# Reading a minibinder's interface with a DinB family protein

The starting design was a helical minibinder of 86 residues, modelled against a DinB family protein from Acidobacteriota.

Target: MKTLVDSFDRQFSALHQRSFEFVKLIPNEKLFWKPRQLNRTFATFSCGEYILRSAGKVEQTFGGITTRLWDDPFEWTLPEELSTVNSILKYLAEVEETRRQGLSLITTDEDLQREMPAPEKLKTIFEILLDTIARAEHFQGRAFATFQMFSDEKLPRI

Starting binder: MSRLLERLLEILRAYGDDDVRVFRFAQKLAEEFGESVQDIYDAFIVVLINNPEFSAESFGAPAGKYSAEALRNAERVLKRLVRKHS

Predicted structure:
């Protein structure tokens, strides 16, 4: 049975589609616009940076599931590396392909209970997928909120 | 041959198809050598991928390529660790 695995697949696919459609709405000149920092205890990033952090978490996890190397994609997702809407869209598509390939290695719901190496400690595959979708959705939500500070465009539906 | 590299090879020869057990050894080696668990585990993966002794179906996965930068960073980690603990 793979009903739970299919649920994760739908969640990651929906996340990707929302991010992809969202990035299309962003004018290039606003991609890295940052709101004024009102509280130094909260880091504030641009909507482009939040989308890249969202996709980067997905890339790290499914790269790790596939290769056991949990490399943080921070260095190739900096604004100077992915500086335009089109370059970000290309990156998102590549991450979604990595996500699909990595999830295909998890074929049954029983697999979700198996442990594997993750950063710092062993985790069940369920814990890994749950943490990943939770963090990626968190960053997408912050990207949407940041966009709404300068635009009235309709956002992709959750 | 560095003392660390000898330990990595010994463990991979015995348990190279068991990623959980290799990770538990990485935890032990990290404590023994004063290194991070992630650096030791990355070193195991690089040794596994680059050593013709080990099967292509060992738990390190060459099926899809990840970025050359990610692999290069892991290789730098291995070289630094081997030099430091030679």
């Amino acid at each position: 049975m793979k009903t739970l695995v299919d649920s994760f697949d739908r969640q990651f696919s929906a996340l990707h589609q929302r991010s992809f459609e969202f990035v299309k709405l962003i004018p290039n000149e606003k991609l890295f616009w940052k709101p004024r920092q009102l509280n130094r205890t909260f880091a504030t990033f641009s909507c482009g940076e939040y989308i890249l952090r969202s996709a980067g978490k997905v890339e790290q996890t499914f790269g790790g599931i596939t290769t056991r190397l949990w490399d943080d994609p921070f260095e190739w997702t900096l604004p100077e590396e992915l500086s335009t809407v089109n370059s970000i869209l290309k990156y998102l598509a590549e991450v979604e392909e990595t996500r699909r390939q990595g999830l295909s290695l998890i074929t049954t719901d029983e697999d979700l209970q198996r442990e594997m190496p993750a950063p710092e400690k062993l985790k069940t595959i369920f814990e890994i997928l749950l943490d990943t979708i939770a963090r990626a959705e968190h960053f997408q939500g912050r990207a949407f909120a940041t966009f709404q500070m300068f635009s009235d465009e309709k956002l992709p539906r959750i | 041959m560095s003392r660390l590299l000898e330990r990595l090879l010994e463990i991979l020869r015995a348990y190279g198809d068991d990623d959980v057990r290799v990770f538990r050894f990485a935890q032990k080696l990290a404590e023994e050598f004063g290194e991070s668990v992630q650096d030791i585990y990355d070193a195991f993966i690089v040794v596994l991928i680059n050593n013709p002794e080990f099967s292509a179906e060992s738990f390190g996965a060459p099926a899809g390529k990840y970025s050359a930068e990610a692999l290069r960073n892991a290789e730098r980690v291995l070289k630094r660790l081997v030099r430091k603990h030679s």

The binder lay across two stretches of the target. Its second helix set Val20 and Phe23 against the target segment from Pro117 to Leu122, while its later helices gathered around the target loop carrying Arg68, Leu69 and Asp71. Binder Asp19 and Tyr41 reached both stretches.

Each round changed the incumbent, meaning the best design so far, and was judged against it. All structures and binding effects here are computed estimates that only experiments could confirm. Residues belong to the binder unless marked as the target's.

## Round 1: Asp19 to Leu, Arg24 to Ala, Phe59 to Ile

Asp19 formed a salt bridge with target Arg68, which Phe59 in helix 4 also touched. Arg24 only grazed target Glu115 and Leu122. The trio was predicted to impair binding and was dropped. No reliable pose emerged, though losing the charge pair is a plausible cause.

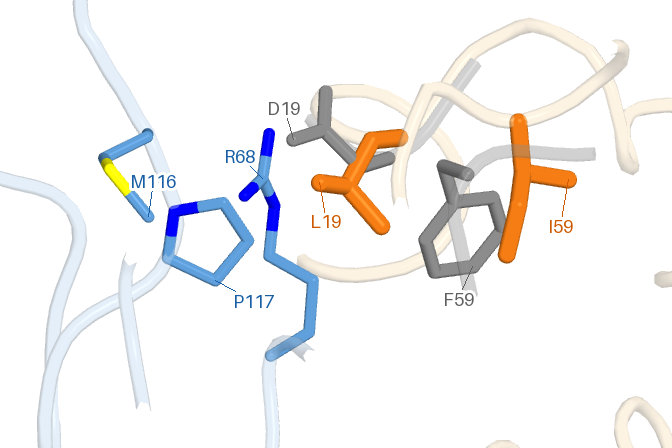
Asp19 to Leu and Phe59 to Ile, overlaid on the earlier pose near target Arg68 and Pro117, with old side chains gray, new ones orange and target residues blue. Here and below, any dashes link polar atoms that lie close in one sampled model; the text follows the consensus of the predictions, so the two can differ.

## Round 2: Glu69 to Arg

Glu69, in helix 5, rested on target Trp76, close to the like charge of target Glu75. The variant outperformed the start by a wide margin in silico and became the incumbent.

Arg69 kept the tryptophan contact. It probably helped both by ending the repulsion and by offering a cation to an aromatic ring. Elsewhere, Gln38 gained a hydrogen bond to the backbone of target Trp70, and Tyr66 changed partners.

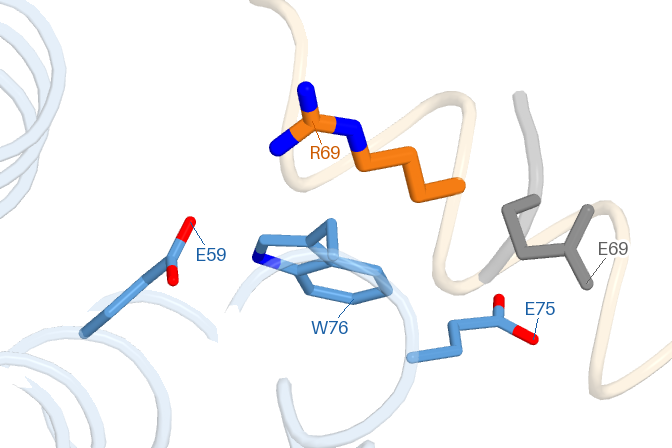
Glu69 to Arg beside target Glu59, Glu75 and Trp76.

## Round 3: Pro62 to Tyr, Tyr66 to Pro, Ala70 to Thr

Pro62, in helix 4, had no consistent partner. The loop residue Tyr66 now touched target Glu59, Gly63, Asp71 and Trp76 and hydrogen-bonded to the target backbone, while Ala70 sat against target Leu69 and Asp71. Together the changes were predicted to be beneficial, and all were carried forward.

Tyr62 leaned on target Arg68, Pro66 settled against target Thr67 and Leu69, and Thr70 added a hydrogen bond to target Asp71. Gly64 also gained a backbone hydrogen bond with target Thr66. Proline may have steadied the loop, but the credit cannot be divided.

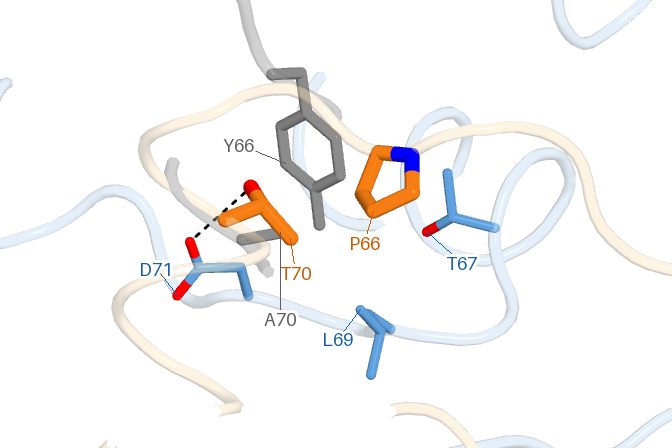
Tyr66 to Pro and Ala70 to Thr near target Thr67, Leu69 and Asp71, with the old binder overlaid on the new pose.

## Round 4: Gln38 to Lys, Ala63 to Ser, Asn73 to Arg

From helix 3, Gln38 linked the two target stretches through hydrogen bonds to the backbones of target Trp70 and Pro119. Asn73 hydrogen-bonded to target Asp71, and Ala63 brushed target Thr66. This set was predicted to be strongly deleterious.

All of those hydrogen bonds vanished, while Ser63 stayed peripheral. The longer, charged side chains probably could not reproduce the geometry of the amides.

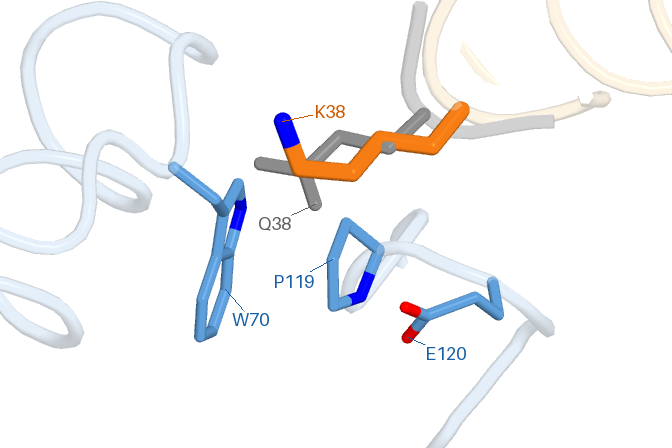
Gln38 to Lys beside target Trp70, Pro119 and Glu120.

## Round 5: Asp19 to Trp, Arg24 to Gln, Ala74 to Ile

Asp19 paired with target Arg68, Arg24 lay at the rim, and Ala74 in helix 5 met target Leu69. The variant badly underperformed in silico and could not be placed with confidence. A broken salt bridge or crowding by the larger side chains could be responsible.

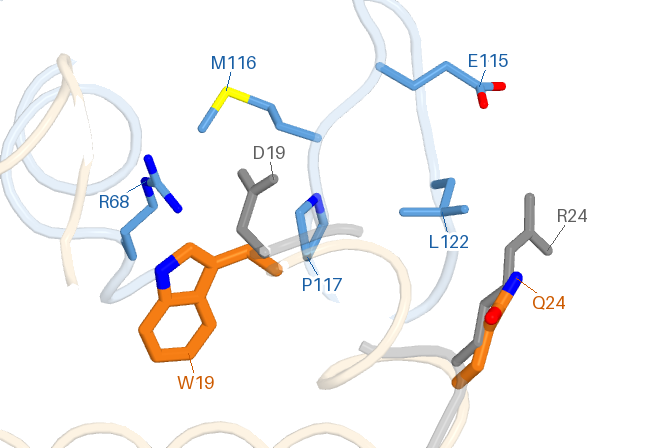
Asp19 to Trp and Arg24 to Gln near target Arg68, Glu115, Pro117 and Leu122.

## Round 6: Tyr41 to Phe, Gly64 to His, Lys65 to Gln

Tyr41, in helix 3, now touched only target Pro117. In the loop, Gly64 bonded backbone to backbone with target Thr66, and Lys65 skimmed target Thr67. The combination was predicted to improve binding and took over as incumbent.

Phe41, lacking the hydroxyl, contacted both target Arg68 and Pro117. His64 kept the backbone bond and laid its side chain against target Thr66 and Leu105, while Gln65 remained marginal. The added packing is the likeliest explanation.

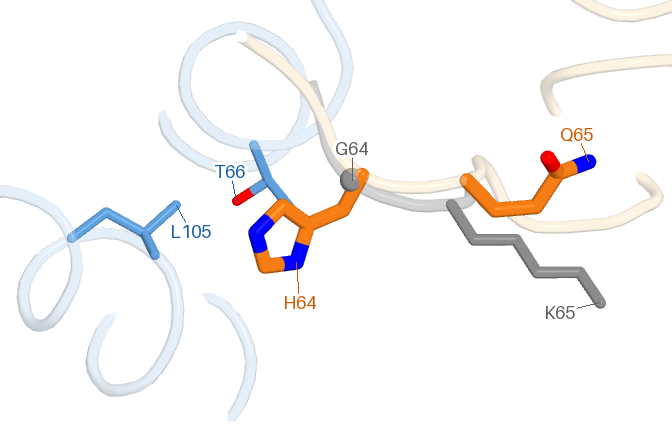
Gly64 to His and Lys65 to Gln near target Thr66 and Leu105.

## Round 7: Val37 to Arg

Val37, in helix 3, lay against target Glu120. The change was predicted to be deleterious, so valine stayed.

Arg37 gained a hydrogen bond to that glutamate's backbone, but Gln38 lost its bond to target Trp70, and Phe23 and Arg24 lost some packing. The new bond apparently did not repay the disturbance around it.

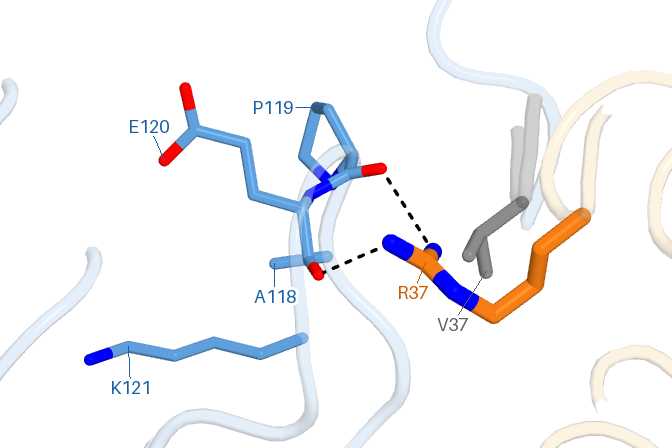
Val37 to Arg alongside target Ala118 through Lys121.

## Round 8: Phe23 to Asn

The ring of Phe23 spanned target Pro117, Glu120, Lys121 and Leu122. This single change was predicted to impair binding severely, leaving no dependable pose. A small polar amide presumably cannot cover the surface that the ring buried, which suggests Phe23 was an anchor.

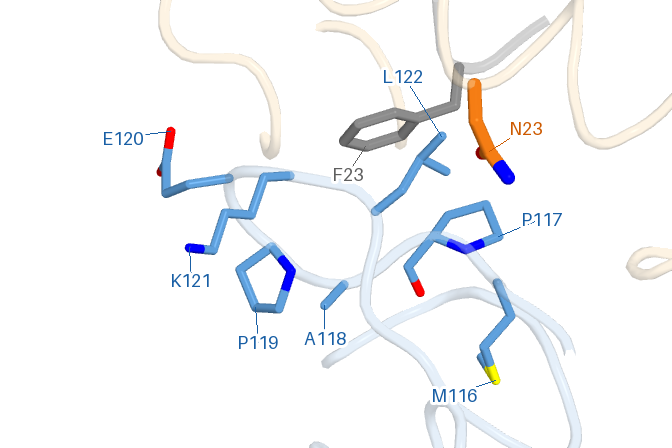
Phe23 to Asn, overlaid on the earlier pose against target Met116 through Leu122.

## Round 9: Gln38 to Arg, Tyr62 to Gln, His64 to Gly

Gln38 bridged target Trp70 and Pro119, Tyr62 held target Arg68 through packing and a backbone hydrogen bond, and His64 covered target Thr66 and Leu105. In silico, the variant underperformed the incumbent.

Arg38 kept the bond to target Trp70 but lost the one to target Pro119. Gln62 found no lasting contact, and Gly64 hardly reached the target. Any of these losses could have contributed.

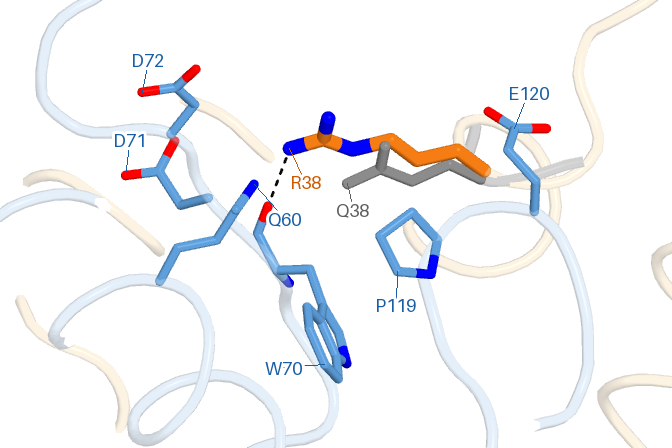
Gln38 to Arg near target Trp70, Asp71, Pro119 and Glu120.

## Round 10: Asp19 to Asn, Ile45 to Leu, Phe59 to Val

Asp19 supplied the salt bridge, Ile45 in helix 3 pressed on target Arg68 and Leu69, and Phe59 by now only grazed target Thr67. The changes were predicted to be highly deleterious.

Leu45 kept the same partners, but Asn19 scarcely met the target and Val59 made no stable contact. Phe41's packing and Tyr62's hydrogen bond with target Arg68 also disappeared. Removing the negative charge may have loosened the whole cluster around that arginine.

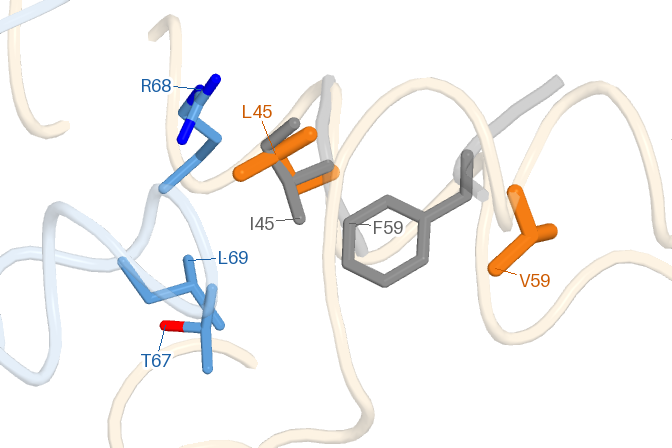
Ile45 to Leu and Phe59 to Val near target Thr67, Arg68 and Leu69.

## Round 11: Asp19 to Leu, Phe23 to Tyr, Phe41 to Trp

All three original residues touched target Pro117, and Asp19 and Phe41 also engaged target Arg68. The variant underperformed heavily in silico.

Tyr23 formed hydrogen bonds to the target backbone at Ala118, Glu120 and Lys121, as did Trp41 at target Arg68. Leu19 still touched that arginine but could not pair with its charge. The extra bonds seemingly failed to offset the lost salt bridge, the added bulk, or both.

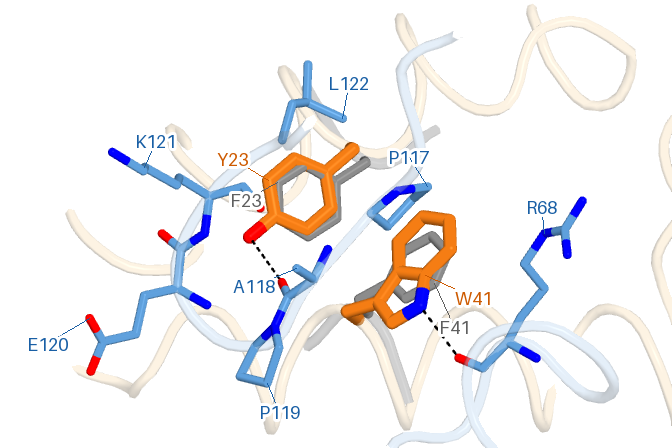
Phe23 to Tyr and Phe41 to Trp with target Arg68 and Pro117 through Leu122.

## Round 12: Arg69 to Tyr

Arg69 lay on target Trp76. Replacing it was predicted to impair binding sharply.

Tyr69 left the tryptophan and only brushed target Asp71, while Gln38 lost its backbone bond with target Pro119. Tyrosine also avoids glutamate's repulsion, so arginine probably contributed something of its own through charge and reach.

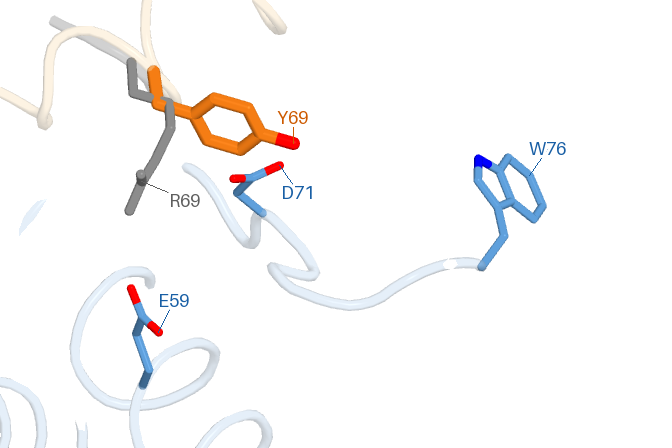
Arg69 to Tyr near target Glu59, Asp71 and Trp76.

## Round 13: Gln65 to Lys

Gln65 made only glancing contact with target Thr67. Restoring lysine was predicted to be neutral, and the incumbent kept glutamine. Lys65 was just as peripheral, suggesting that the gain in round 6 came from Phe41, His64 or both.

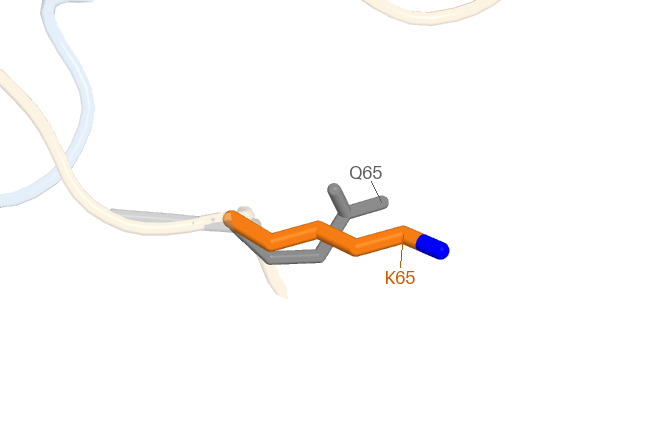
Gln65 to Lys, with no target residue near enough to draw.

## Round 14: Val20 to His, Gln38 to Met, His64 to Leu

Val20 touched target Leu122, Gln38 bonded to target Trp70 and Pro119, and His64 met target Thr66 and Leu105. The set was predicted to be very deleterious.

His20 added a hydrogen bond to the backbone of target Glu115. However, Met38 merely rested on target Trp70, its side chain having no hydrogen-bond donor, and Leu64 no longer reached target Leu105. Those losses may have outweighed the gain.

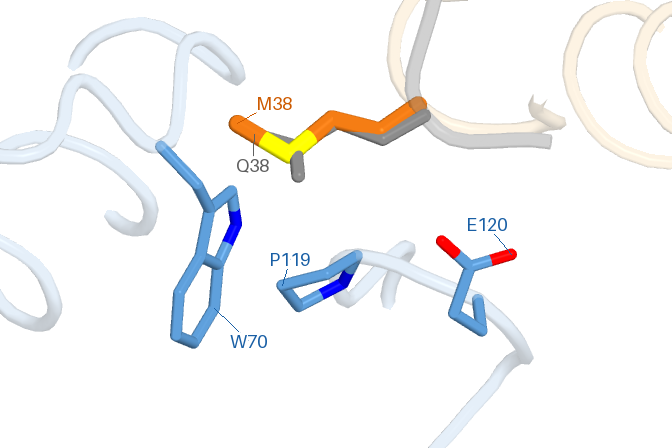
Gln38 to Met beside target Trp70, Pro119 and Glu120.

## Round 15: Ala63 to Arg

In the incumbent's loop, Ala63 nestled against target Thr67. The arginine variant underperformed in silico and was set aside.

Arg63 only skimmed target Thr66, and neighboring Tyr62 lost its backbone hydrogen bond to target Arg68. The long side chain may have nudged the loop out of position.

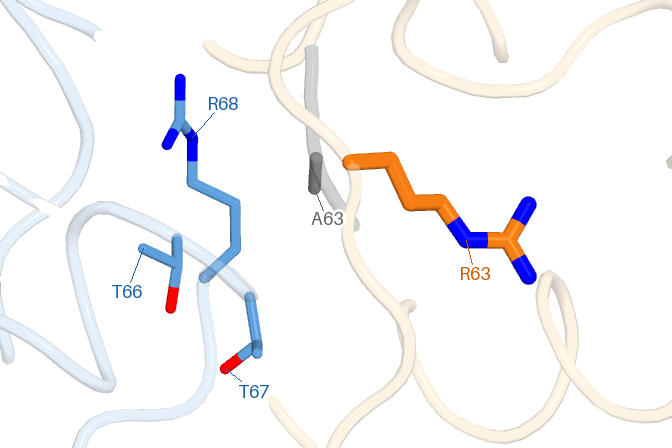
Ala63 to Arg near target Thr66, Thr67 and Arg68.

## The best design

The incumbent from round 6 ranked highest, far outperforming the start in silico with a confidently predicted interface. It carried Phe41, Tyr62, His64, Gln65, Pro66, Arg69 and Thr70.

Final binder: MSRLLERLLEILRAYGDDDVRVFRFAQKLAEEFGESVQDIFDAFIVVLINNPEFSAESFGAYAHQPSARTLRNAERVLKRLVRKHS

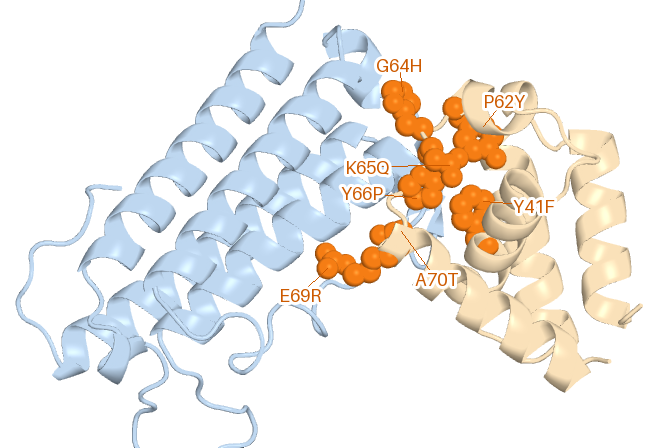
The final complex, with the target pale blue, the binder pale orange and side chains that differ from the start shown as orange spheres.

## What this target wants

The predictions most clearly favor Phe23 across the target's Pro117 to Leu122 segment and Arg69 on target Trp76, each supported by single changes.

Evidence from combined changes favors surrounding target Arg68 with a negative charge at position 19 and aromatic rings at 41 and 62. It also favors Gln38 bridging the two target stretches, His64 and Pro66 fitting the loop to the target, and Thr70 and Asn73 hydrogen-bonding to target Asp71. Position 65 accepted either glutamine or lysine.

The predictions disfavor glutamate or tyrosine at 69, a small polar residue at 23, and arginine in place of the compact Val37 or Ala63. Every variant that replaced Asp19 or Gln38 also fell behind, even when it gained hydrogen bonds elsewhere.